# Mutating a minibinder against a Morganella DUF3024 protein

Our target was a DUF3024 domain-containing protein from Morganella.

Target sequence: MTLKNMGIANITQCIESFMEKRRPPEYTDDESDLMYNINGWNILISEFKHLPWFLGKIKKDVVKITYDSRHKHWNLYYQAEKRWIPHPDSPATTFPDAINIIEDDINGLFFDKWHTP

Starting minibinder: QYYDGKISKVRVIAEKVDDYSVNVNITLYFENGKIKTYDPLIPLDSFDMNYEIIFDFYLSEDTDYALEIEIKIKEGEISAEAYLDGKEIKLYQ

In silico complex, binder last:
Amino acid sequence: MTLKNMGIANITQCIESFMEKRRPPEYTDDESDLMYNINGWNILISEFKHLPWFLGKIKKDVVKITYDSRHKHWNLYYQAEKRWIPHPDSPATTFPDAINIIEDDINGLFFDKWHTP
Amino acid sequence: QYYDGKISKVRVIAEKVDDYSVNVNITLYFENGKIKTYDPLIPLDSFDMNYEIIFDFYLSEDTDYALEIEIKIKEGEISAEAYLDGKEIKLYQ
């Protein structure tokens, strides 16, 4: 099943619902927000922060999701060691299951890696 | 933030300070001879991840005339690009 065949609107709704749950309140300046990009067979989720003292922003790529149409499952990757590494709970059978793995983040491999000086 | 004037030259130096930070030195040269310098230290989780750092400088209050500077950290390598009014410009180092 390709992203076109699954209906991109359904996938988008699932991602946006997840991101809304995780979006920080506006009154906490230090929290990251989330954004995503869908490019062909790949979905990229990123954290971003505004840099208010300089009017800049920084974006960190944290999750890659790919659909394997041959095996009909979703592969999940996190970043470490300058590359994308398969997540231990990957693959997921359904896209909602993939999102649940990302949301749960039980090993802290996707999020909460910002180094605060 | 608005900076009144035409840009003649932009210099960007982005350097790894340690595994947890990058220094970005930005110097804006204006055609009227004014110079503005910024030297932020950008915190990272680690230099092992991919990042995009974006700075926007608005050069007039009433226009879309803006300078955008992008710093990319990808696979441990730092690169920089700049766009003035959407058109890529030369960066000096």

Every structure and binding effect described here came from a model's predictions, and none was measured in an experiment.

## Trial 1

We began with Ile42→Gln, in the binder's fourth strand, where isoleucine only grazed the target's Leu51 and Ile58. Seemingly, the variant's predicted affinity was far lower than that of the starting design, which remained our working design. No reliable binding pose emerged. Such light contacts hardly explained the loss, though a polar amide may have suited these greasy surroundings poorly.

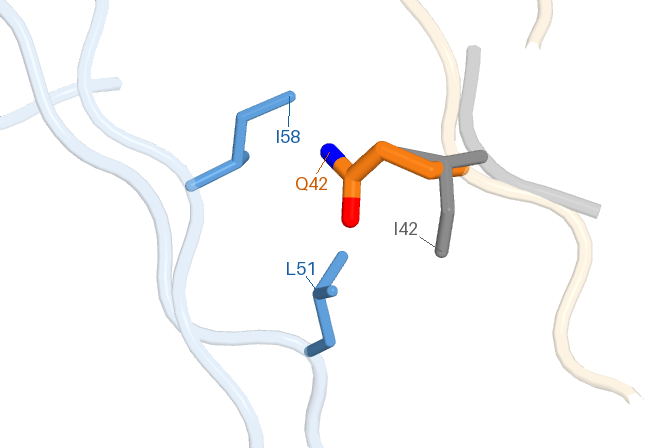
Ile42→Gln laid onto the earlier pose, with the old side chain gray, the new one orange, and target Leu51 and Ile58 blue. Only one of the repeated predictions is pictured each time, with dashes for its possible hydrogen bonds; the description keeps to bonds found in a majority of the models.

## Trial 2

Next we looked at Asp45→Phe. This loop aspartate lay against target Lys60, Lys113 and Trp114, formed a salt bridge with Lys60, and hydrogen-bonded to the backbone of Trp114 and His115. The predicted call: sharply reduced binding. The complex could not be modelled with confidence, plausibly because phenylalanine offered neither the charge nor the hydrogen-bonding oxygens.

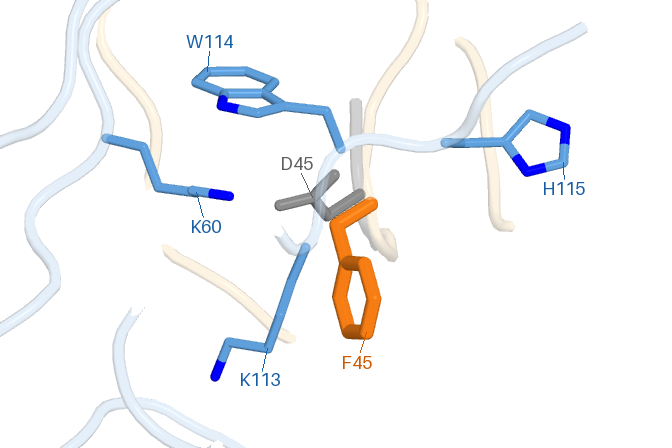
Asp45→Phe beside target Lys60, Lys113, Trp114 and His115.

## Trial 3

Asp45→Pro + Asp48→Gly replaced that same aspartate and a loop neighbour, which touched target Glu81 and Lys82 and shared a backbone hydrogen bond with the latter. For this variant, modelled binding probably deteriorated. Its placement was uncertain. Losing two negative charges or reshaping the loop could have been responsible, and we could not separate the mutations.

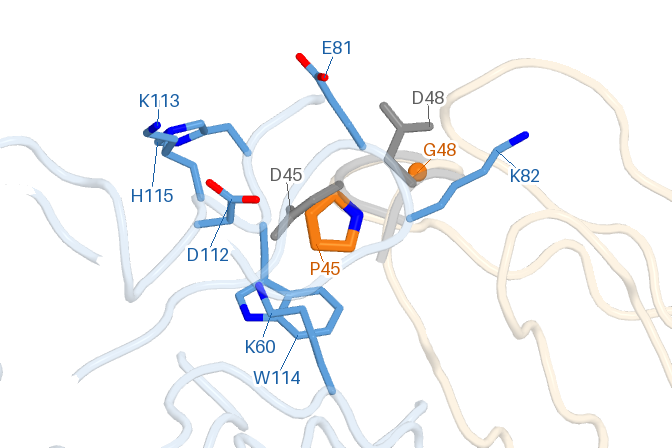
Asp45→Pro + Asp48→Gly with target Lys60, Glu81, Lys82 and Trp114.

## Trial 4

Glu52→Lys took us to the binder's fifth strand. The glutamate met target Lys59 through a backbone hydrogen bond, packing and a salt bridge. Computed affinity appeared far below that of the working design, and no dependable pose was found. Reversing the charge likely turned attraction into repulsion just where the two proteins paired their strands.

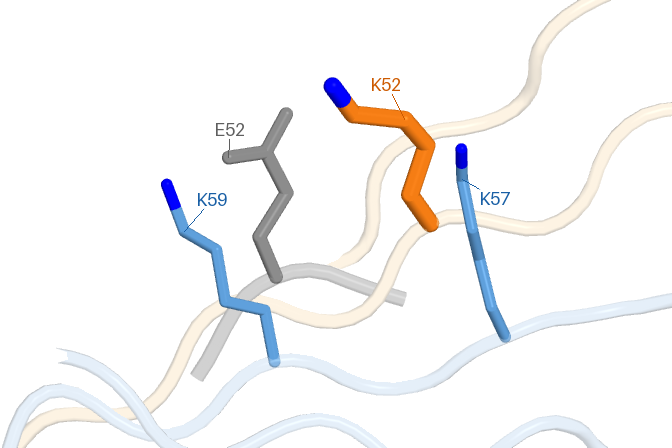
Glu52→Lys laid onto the earlier pose, with target Lys57 and Lys59.

## Trial 5

Then came Gln1→Trp + Asp45→Leu. The terminal glutamine only brushed target Leu55, while the aspartate held its salt bridge to target Lys60. The prediction: much weaker binding, with no trustworthy pose. Either mutation could have contributed, but every variant lacking Asp45 had fared poorly, suggesting that its carboxylate mattered.

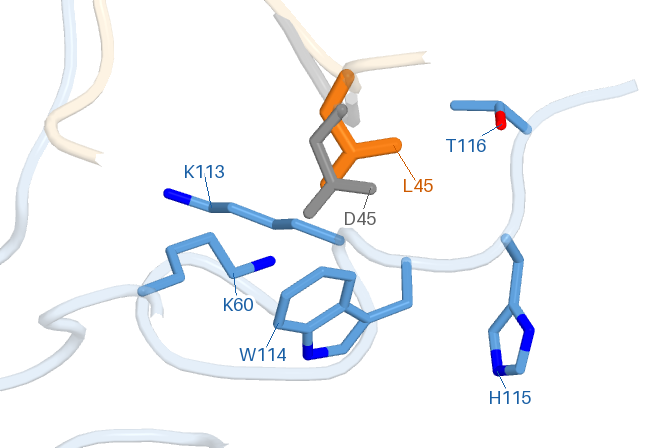
Asp45→Leu near target Lys60, Lys113, Trp114 and His115.

## Trial 6

Asn50→Asp changed the loop leading into the fifth strand. The asparagine paired its backbone with target Asp61, and touched and hydrogen-bonded to target Gln79. Here, by the model's account, binding probably improved, and this became the working design.

Asp50 kept the backbone pairing, rested against both residues and made a backbone hydrogen bond to Gln79. Yet it put a negative charge near Asp61, while binder Tyr38 and Phe57 lost their packing against target Phe54, as did binder Asp48 against Lys82. These contacts did not explain the gain.

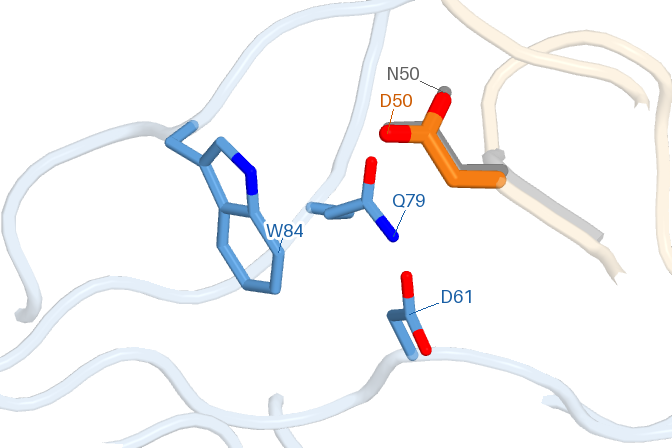
Asn50→Asp with target Asp61, Gln79 and Trp84.

## Trial 7

Next door, Met49→His replaced a methionine that leaned on target Lys60 and Gln79. Seemingly, predicted affinity was higher than the working design's, so we carried the mutation forward. Histidine retained both contacts and added a hydrogen bond to the backbone of target Asp61. That bond or the flat ring may have helped, although binder Asp45 now sat near the like-charged target Glu47.

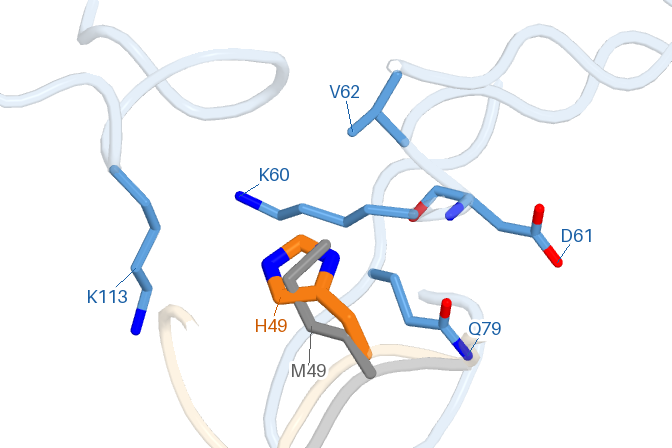
Met49→His among target Lys60, Asp61, Val62 and Gln79.

## Trial 8

We turned to Glu75→Gln, at a loop position that scarcely reached target Lys82. The predicted call: essentially no effect on binding, so the working design stood. Glutamine made equally faint contact, and binder Phe55 slipped away from target Gly56. A charge this peripheral apparently contributed little.

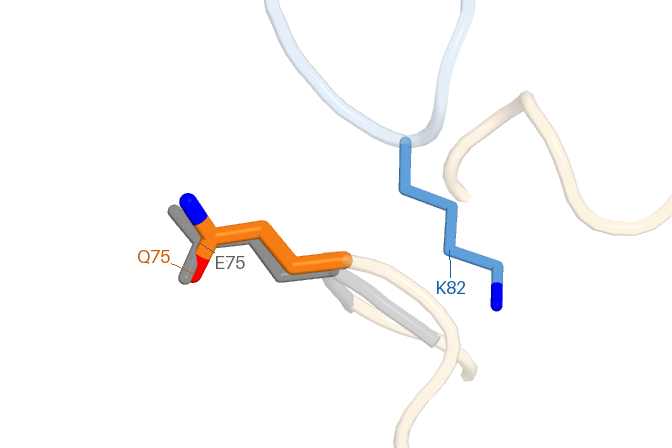
Glu75→Gln beside target Lys82.

## Trial 9

His49→Phe + Asp56→Asn altered two sites. The histidine touched target Lys60 and Gln79 and bonded to Asp61's backbone; the aspartate, in the fifth strand, formed a salt bridge with target Lys57. Modelled binding probably improved, and both mutations entered the working design.

Phe49 kept the packing without the hydrogen bond, and Asn56 traded the salt bridge for a backbone hydrogen bond with target Phe54. Binder Phe55 and Tyr58 gained contact with target Leu51 and Leu55, respectively, and binder Asp48 added a hydrogen bond to target Lys82's backbone. Longer strand pairing or better ring packing might have helped, but neither mutation was tested alone.

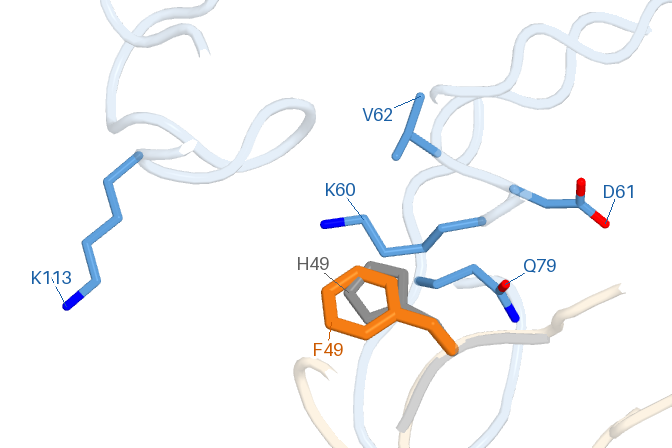
His49→Phe among target Lys60, Asp61, Val62 and Gln79.

## Trial 10

Glu75→Gln came up again on this new background, where the glutamate still only skimmed target Lys82. Computed affinity seemed about the same as the working design's, and we kept glutamate. Glutamine was just as marginal a partner for the lysine, again suggesting a minor role for this position.

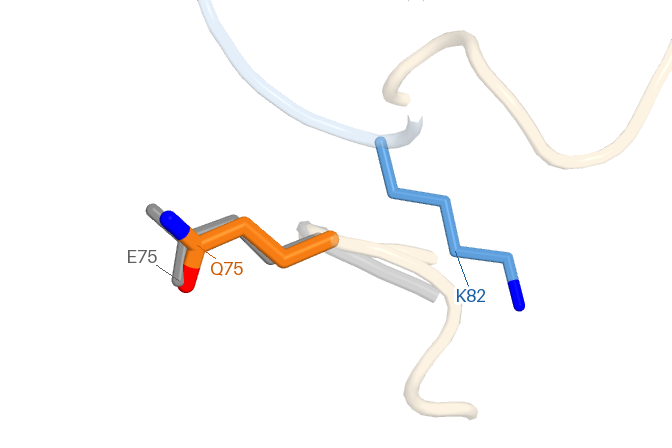
Glu75→Gln with target Lys82.

## Trial 11

We then looked at Ile54→Val, in the fifth strand, where isoleucine shared a backbone hydrogen bond with target Lys57. The prediction: little change in binding, and isoleucine stayed. Valine preserved the bond, presumably because both of these beta-branched residues sit comfortably in strands.

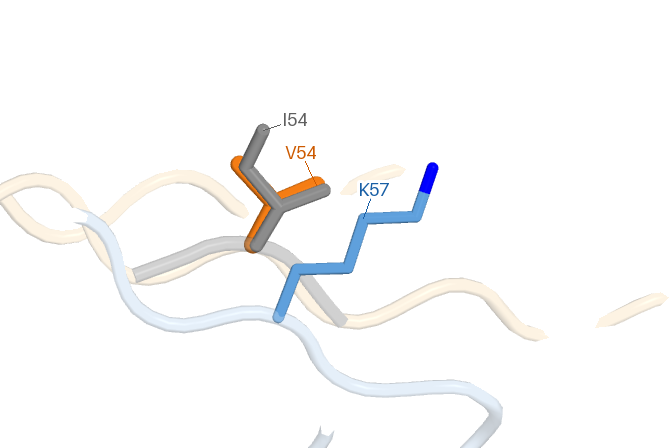
Ile54→Val opposite target Lys57.

## Trial 12

Ile54→Pro changed the same backbone partner of target Lys57. For this variant, predicted binding deteriorated severely, and no convincing complex emerged. Proline lacks a backbone amide hydrogen and fits regular strands poorly, so it likely broke the pairing that valine had preserved.

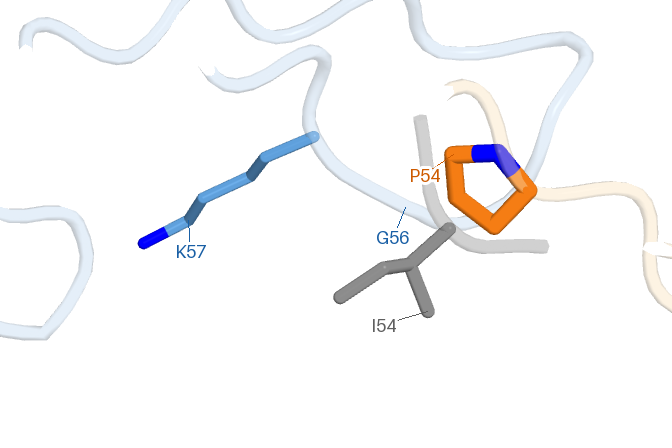
Ile54→Pro opposite target Gly56 and Lys57.

## Trial 13

Tyr51→Trp enlarged a fifth-strand ring that lay across target Ile58 and Lys60. Seemingly, modelled affinity was lower than the working design's.

Tryptophan kept those contacts and reached target Trp114. Binder Glu52 regained its salt bridge to target Lys59, and binder Asp45 moved clear of target Asp112. However, binder Pro40 lost contact with target Trp53, and binder Asp48 lost its hydrogen bond to target Glu81's backbone. Perhaps the bulkier ring shifted the fit elsewhere.

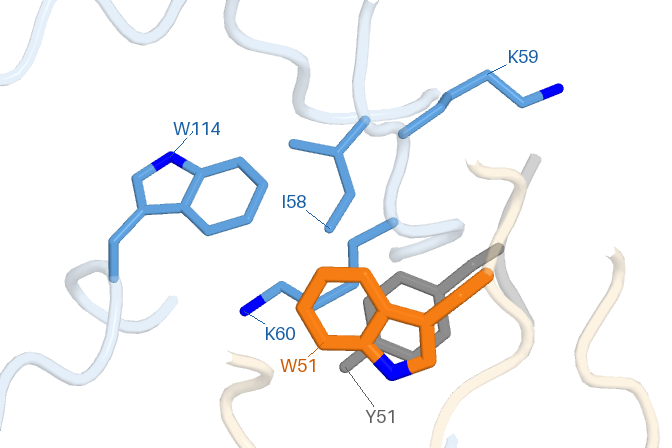
Tyr51→Trp with target Ile58, Lys59, Lys60 and Trp114.

## Trial 14

Next was Gly76→Ser, at a loop glycine that hardly met target Lys82. The predicted call: reduced binding. Serine pressed against that lysine, binder Ile42 reached target Trp53, and binder Asp45 no longer neighboured target Asp112. None of this explained the loss; the loop may have needed glycine's backbone freedom.

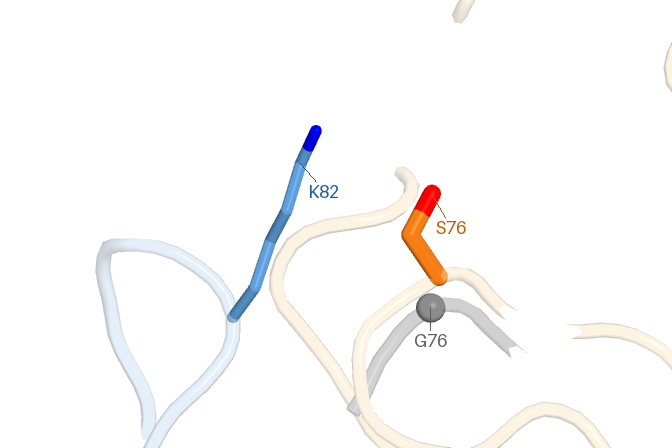
Gly76→Ser beside target Lys82.

## Trial 15

In Asp48→Thr + Ile53→Lys, the loop aspartate had touched target Ala80 and Glu81 and hydrogen-bonded to the backbone of Glu81 and Lys82. The fifth-strand isoleucine had rested on target Ile58. Binding, as computed, probably deteriorated a great deal, and the pose was unresolved. Lost hydrogen bonds, a charge in a hydrophobic contact, or both could have been to blame.

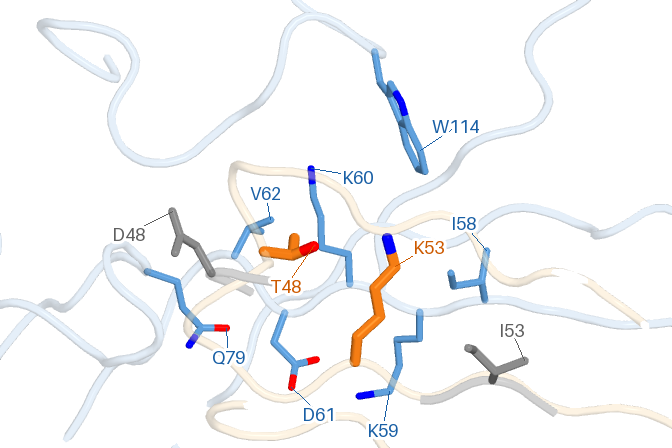
Asp48→Thr + Ile53→Lys laid onto the earlier pose, with target Ile58, Lys60 and Gln79.

## Trial 16

Phe55→Ala removed a fifth-strand ring that contacted target Leu51, Trp53, Phe54 and Gly56. Predicted affinity appeared about level with the working design's, and the mutation was not adopted.

Alanine touched only Phe54, and binder Asp48 lost hydrogen bonds to the target backbone. Meanwhile, binder Ile26 and Ile42 met target Phe54 and Trp53, respectively, and binder Glu52 recovered its salt bridge. Those gains may have compensated for the missing ring.

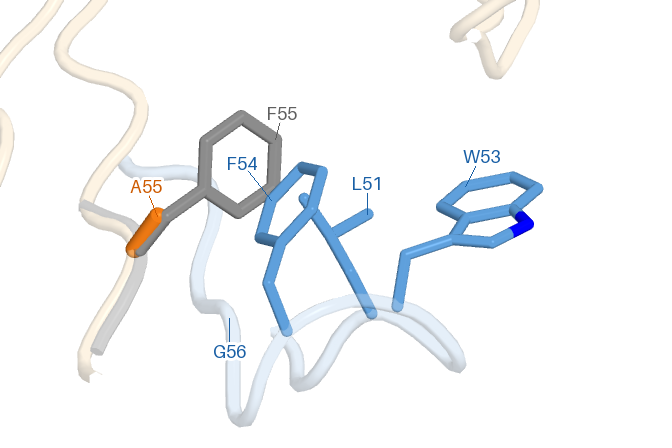
Phe55→Ala among target Leu51, Trp53, Phe54 and Gly56.

## Trial 17

We looked at Ile53→Lys alone, replacing the side chain that sat against target Ile58. The prediction: greatly reduced binding, without a credible pose. This mutation was therefore enough to produce a loss like that in trial 15, probably by forcing a charge against a hydrophobic surface.

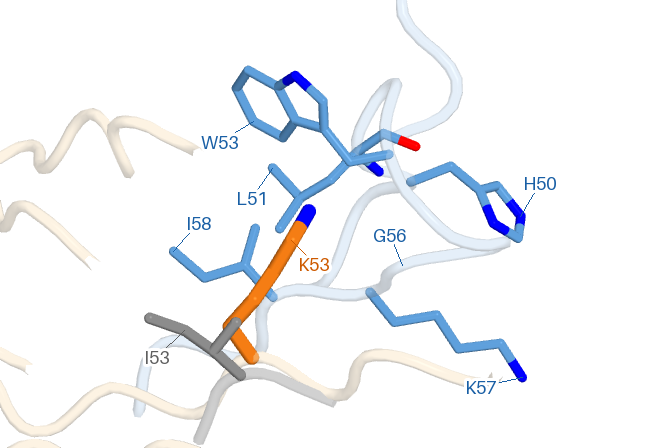
Ile53→Lys laid onto the earlier pose, with target Leu51, Trp53 and Ile58.

## The resulting design and what the target favored

The best design came from trial 9. It carried Met49→Phe + Asn50→Asp + Asp56→Asn and was predicted to bind far better than the start, with a confidently modelled interface.

Final sequence: QYYDGKISKVRVIAEKVDDYSVNVNITLYFENGKIKTYDPLIPLDSFDFDYEIIFNFYLSEDTDYALEIEIKIKEGEISAEAYLDGKEIKLYQ

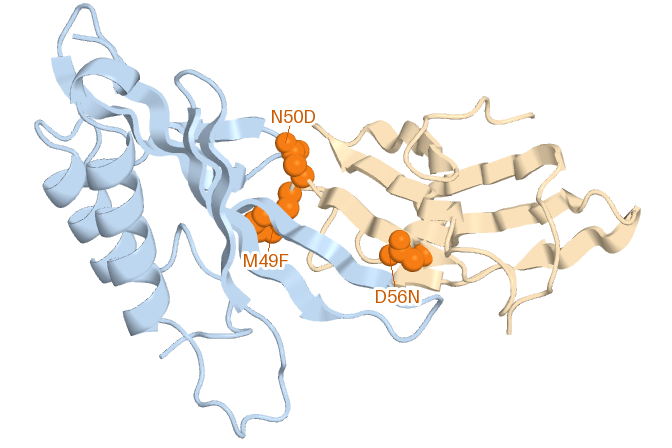
The whole final complex, with the target pale blue, the binder pale orange, and side chains that differ from the start as orange spheres.

So what did this target want? The predictions favored strand pairing, with the backbones of binder positions 50, 52, 54 and 56 bonded to target Asp61, Lys59, Lys57 and Phe54. Along that stretch they preferred aspartate to asparagine at 50, tyrosine to tryptophan at 51, glutamate to lysine at 52, and hydrophobic isoleucine at 53, while accepting isoleucine or valine at 54.

In the preceding binder loop, they favored an acidic Asp45 facing target Lys60 and a ring at 49, with phenylalanine tested only alongside Asn56. Binder Asp48 bonded to the target's backbone, though its own contribution was never isolated. Binder Tyr38, Pro40, Ile42, Phe55, Phe57 and Tyr58 covered the target's hydrophobic loop from Leu51 to Leu55, yet the ring at binder position 55 seemed dispensable, as did the peripheral charge at 75.

The predictions argued against proline at 54, lysine at 52 or 53, glutamine at 42, serine at 76, and giving up the aspartate at 45.